The target is an RNA-binding S4 domain-containing protein.

Target sequence: MTPMQTDSSSCRLDVWLWRARFFKTRALSAKACESGHIRIERFGKVVRVEKPSTFIKPDDHLIFALGTRLLDIVVVDTGERRGPASEAQSLYRQAEPHRE

Starting binder sequence: DKELERNYRYGRKIKRIVEKGLSPYVSVQAFLKPNLIIILVVYYGVPFRVFIDEPNKKTIAEGIDALIELLRKAGKYEAIKELEELKKEVLQ

All structures and outcomes described here are computed predictions for the binding interface, not measurements.

The first step is L36F, in strand 2 of the binder, where the leucine rests against target R39 and I63. Relative to the starting design, the variant's predicted affinity is lower. It has no reliably modelled binding mode, so a poor fit of the larger ring is only a possible reason. The starting sequence remains the working design.

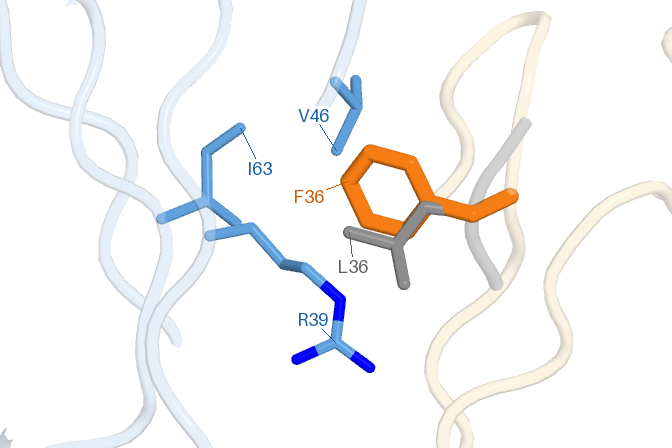
L36F beside target R39, V46 and I63, with the old side chain in gray, the new one in orange and target residues in blue. In every panel, a dashed line is a polar contact in that particular model; the text follows the consensus of the predictions, so the two can differ.

F31D replaces a strand 1 phenylalanine that contacts target I63 and D72. The substitution seems to hurt predicted binding severely. The complex cannot be modelled with confidence, but aspartate plausibly removes nonpolar contact and brings a like charge near target D72.

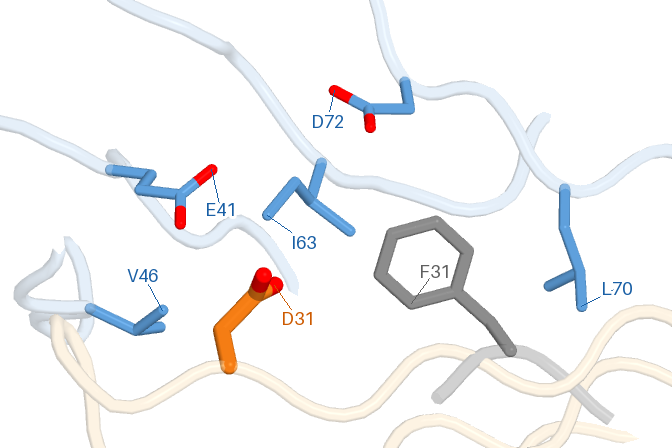
F31D, overlaid on the earlier design's pose, with target E41, V46, I63, L70 and D72.

I38A shortens a strand 2 side chain that lies against target L70. Predicted affinity goes up sharply, and the variant becomes the working design. The alanine only grazes L70, but binder Q29 now contacts that residue and hydrogen bonds to its backbone, and binder F31 reaches target L71. Some contacts with target H37, R39 and I63 are lost. The smaller side chain may let the binder settle more favorably against the target strand carrying L70.

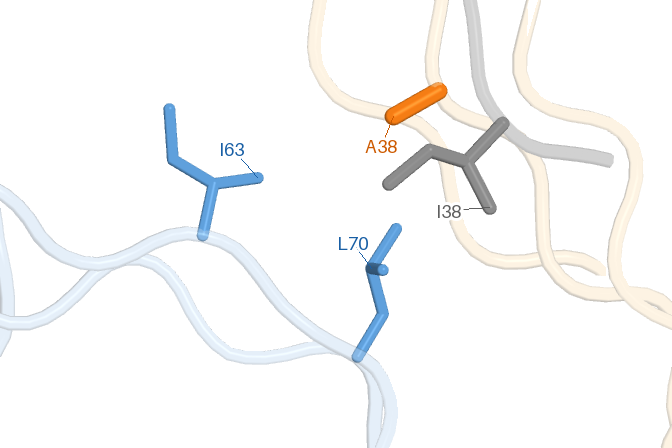
I38A with target I63 and L70.

L36R puts a charge in place of the leucine, which now touches target V46 and I63. Here the substitution greatly lowers predicted binding. No dependable pose emerges, though these nonpolar neighbors are probably a poor setting for arginine.

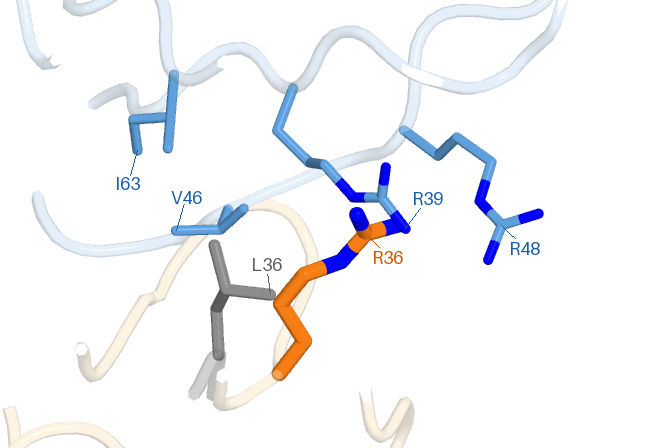
L36R, overlaid on the earlier design's pose, with target R39, V46, R48 and I63.

A38Y exchanges the alanine, with its marginal contact to target L70, for an aromatic residue. With this substitution, affinity is expected to decrease steeply. The tyrosine contacts target I63, F64 and L70 and hydrogen bonds to the A65 backbone, while binder K33 and N35 lose target V46 and binder P47 loses target G67. Its bulk seems to shift the binder at a cost that the added contacts do not repay.

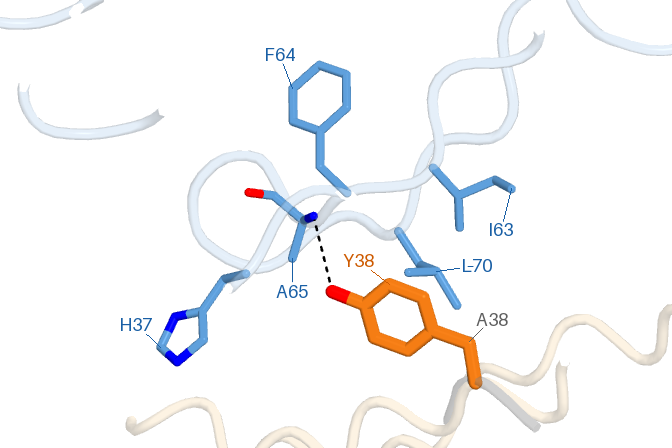
A38Y with target H37, I63, F64, A65 and L70.

L36A/L40K alters two strand 2 leucines, the first touching target V46 and I63 and the second target A65, T68, R69 and L70. The variant's predicted affinity is far lower than the working design's. Its placement on the target is uncertain. Loss of nonpolar packing is a likely cause, but the effects of the two substitutions cannot be separated.

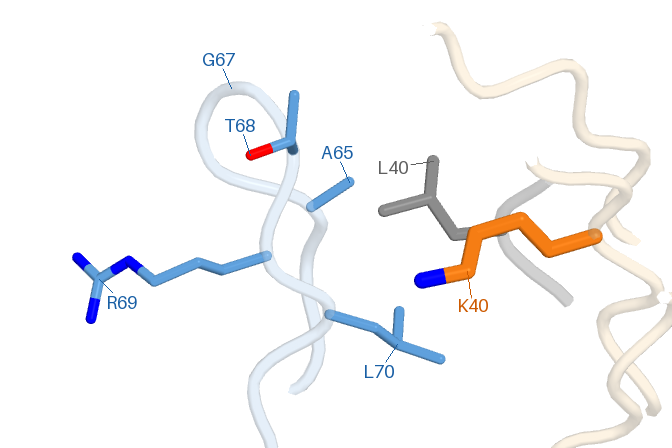
L40K, overlaid on the earlier design's pose, with target A65, G67, T68, R69 and L70.

F31R/G45P changes the phenylalanine, now against target L70, L71 and D72, and a loop glycine that brushes target T68. The pair seems to hurt modelled binding. The arginine stays against L70 and D72 and hydrogen bonds to the L70 backbone, while the proline makes no lasting target contact. Contacts with target V46 and G67 are lost as others form with H37, R39 and G44. Either the added charge or a stiffened loop could be responsible.

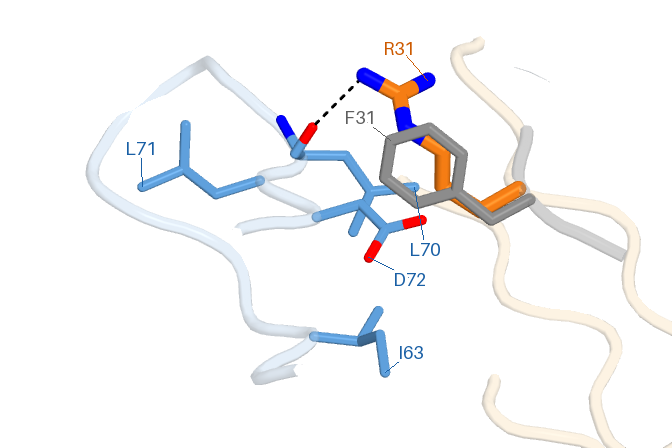
F31R with target I63, L70, L71 and D72.

F31L replaces the same ring, on target L70, L71 and D72, with a smaller nonpolar side chain. Predicted affinity goes up, and F31L joins I38A in the working design. The leucine retains L70 and D72, and binder L36 regains target R39. Leucine may preserve the hydrophobic character of the site while fitting it more easily.

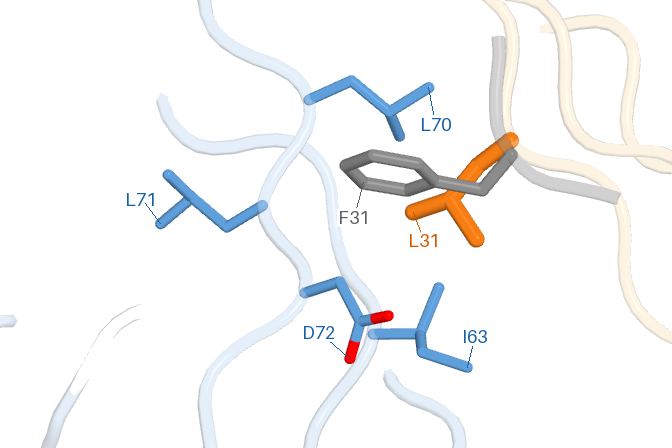
F31L with target I63, L70, L71 and D72.

L31N/L36F replaces that leucine, on target L70 and D72, together with the one on target R39, V46 and I63. Here the pair strongly lowers predicted binding. No trustworthy pose is available to show the new contacts. L36F was already unfavorable alone in the starting design, and a polar residue at binder position 31 may add to the penalty.

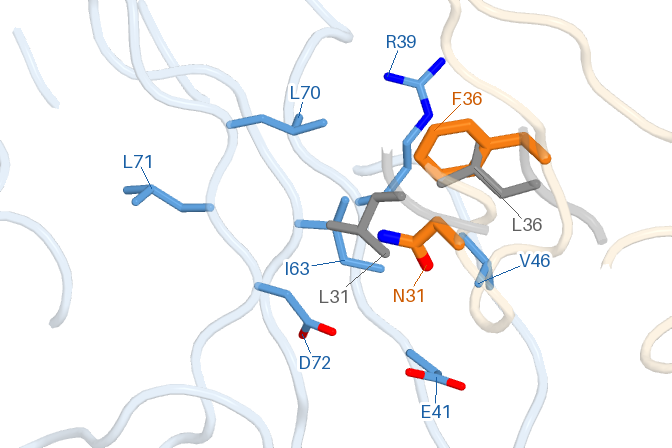
L31N/L36F, overlaid on the earlier design's pose, with target R39, E41, V46, I63, L70, L71 and D72.

R49L/E54R changes a strand 3 arginine, which hydrogen bonds to target H37 and lies against H37 and A65, and a loop glutamate that skims target V46. With this pair, affinity is expected to increase, and both substitutions enter the working design. The leucine only lightly touches target H37, A65 and L70, while the new arginine hydrogen bonds to the V46 backbone. Binder N35 bonds to the target G44 backbone and binder F51 gains target H37 and I63, although binder L31 and K33 lose some packing. The backbone bonds and a better seated F51 may explain the gain, but neither substitution can be credited alone.

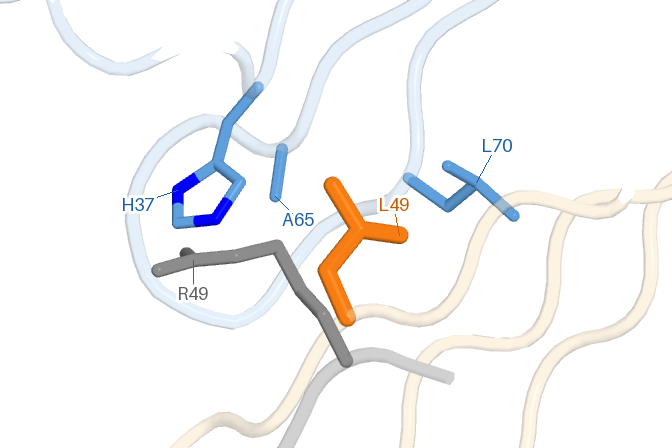
R49L with target H37, A65 and L70.

L40S puts a small polar residue where leucine spans target A65, T68, R69 and L70. Against the working design, the variant's predicted affinity is much lower. The serine scarcely reaches L70, and the hydrogen bond from binder R54 to target V46 disappears. This patch appears to need a sizeable nonpolar side chain over it.

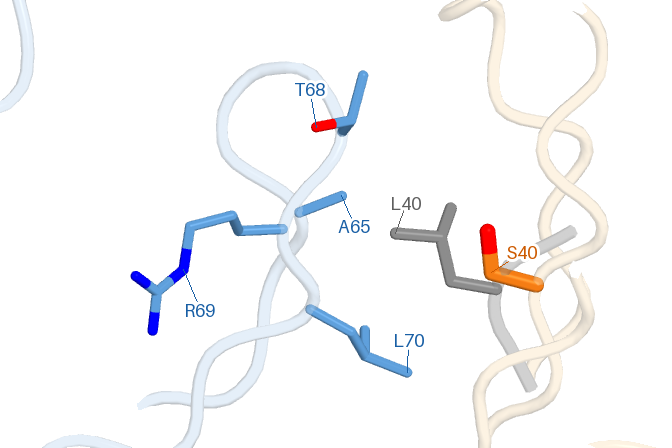
L40S with target A65, T68, R69 and L70.

F51D replaces a strand 3 ring that sits against target H37, R39 and I63. The substitution seems to hurt predicted binding badly. The aspartate forms a salt bridge with R39 but gives up H37 and I63, and binder R54 loses its bond to the target backbone. The charge pair is apparently no substitute for the ring's broad packing.

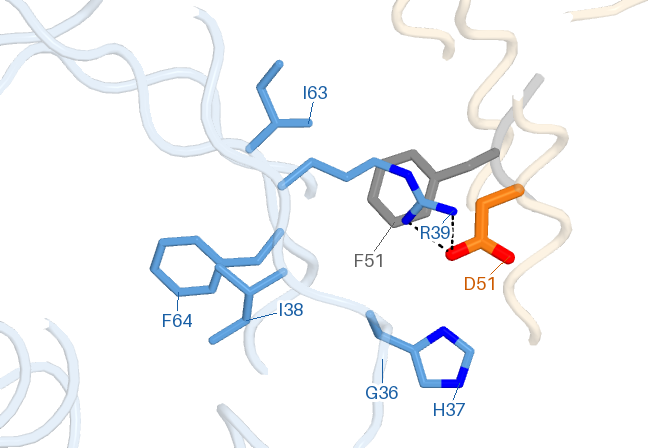
F51D with target G36, H37, I38, R39, I63 and F64.

A38M introduces a long, flexible side chain where alanine now sits against target L70. Predicted affinity goes down. The methionine reaches target I63, F64 and L70, but binder L40, F51 and R54 lose their respective contacts with target A65, I63 and V46. As with isoleucine and tyrosine, extra volume here seems to disturb the fit elsewhere.

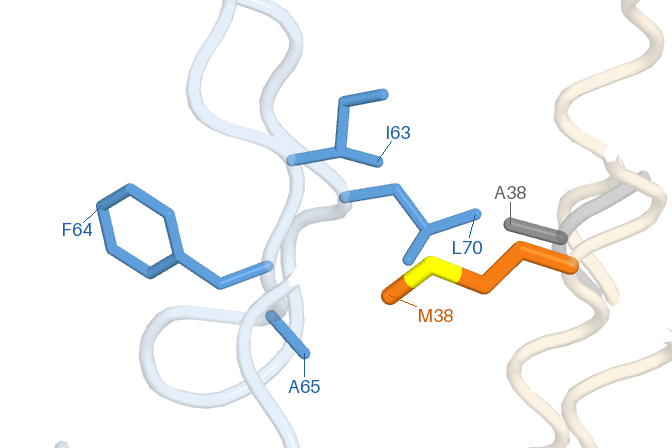
A38M with target I63, F64, A65 and L70.

L36R returns in the current working design, where the leucine contacts target R39, V46 and I63. Here it lowers predicted binding by a wide margin. The arginine keeps I63 and forms a salt bridge with target E41, but leaves R39 and V46, and the bond from binder R54 to V46 is lost. Compact nonpolar packing probably matters more at this site than a new charge pair.

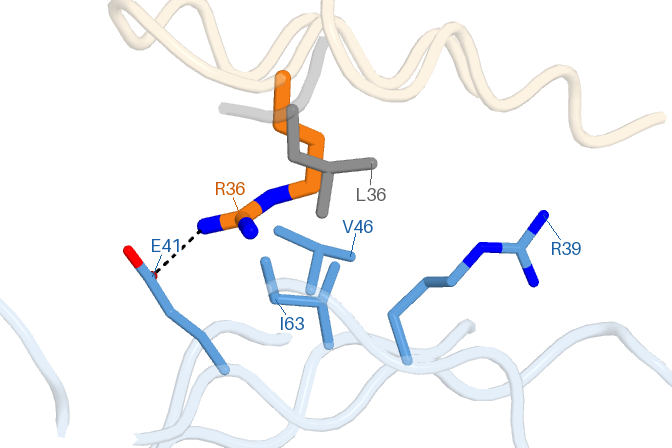
L36R with target R39, E41, V46 and I63.

K15Y changes a helix 1 lysine in glancing contact with target E100. In this step, affinity is expected to stay about the same, and the working design is unchanged. The tyrosine has no persistent target contact, which suggests that the position is peripheral.

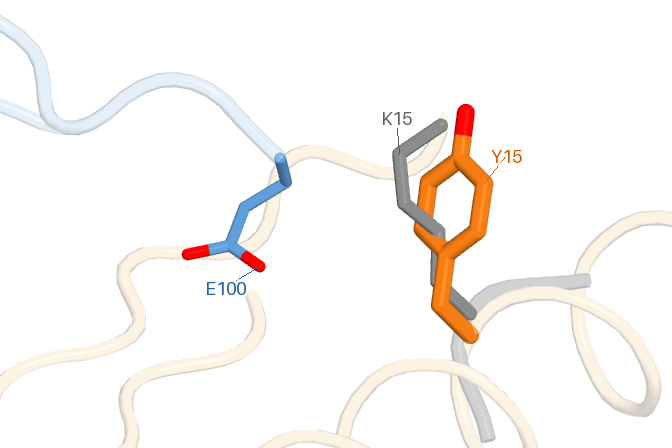
K15Y with target E100.

F51D/D53E replaces the ring on target H37, R39 and I63 and lengthens a strand 3 aspartate that forms a salt bridge with R39. The variant's predicted affinity is far lower than the working design's. Both new acids pair with R39, but the ring's packing and the bond from binder R54 to target V46 are gone. F51D alone also causes a large drop, so it could account for this one, and the effect of D53E is unresolved.

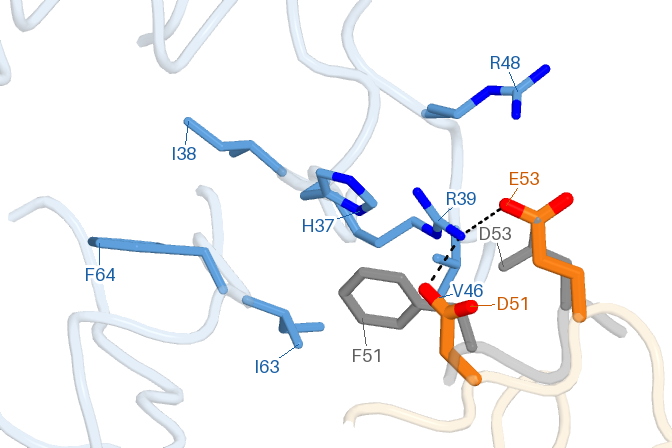
F51D/D53E with target H37, I38, R39, V46, R48, I63 and F64.

The best design in the series is F31L/I38A/R49L/E54R. Its interface is modelled with confidence, and it is predicted to bind far better than the starting design.

Final binder sequence: DKELERNYRYGRKIKRIVEKGLSPYVSVQALLKPNLIAILVVYYGVPFLVFIDRPNKKTIAEGIDALIELLRKAGKYEAIKELEELKKEVLQ

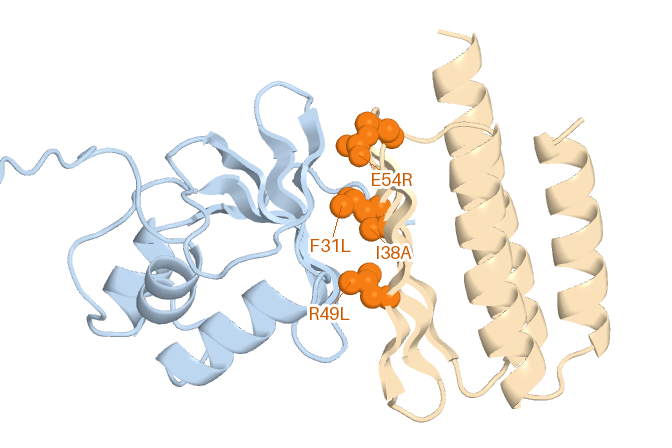
The whole final complex, with the target in pale blue, the binder in pale orange and the side chains that differ from the start as orange spheres.

The predictions favor a binder whose strands lay a nonpolar surface over target I63 and L70 and their neighbors. Leucine is preferred at binder position 31, against target I63 and D72; at 36, against target R39, V46 and I63; and at 40, against target A65 and T68 to L70. Binder position 51 favors phenylalanine over aspartate for covering target H37, R39 and I63. Position 38 does best when small, with alanine ahead of isoleucine, methionine and tyrosine.

Polar contacts surround this core in the favored model. Binder K33 pairs with target E41 and D72, and binder D53 with target R39, while binder Q29, N35 and R54 hydrogen bond to the target backbone, though none of these is tested alone. The predictions argue against bulk at binder position 38, phenylalanine or arginine at 36, and polar or charged residues at 31, 40 and 51. A new salt bridge or hydrogen bond is not expected to pay when it comes at the expense of the core's fit.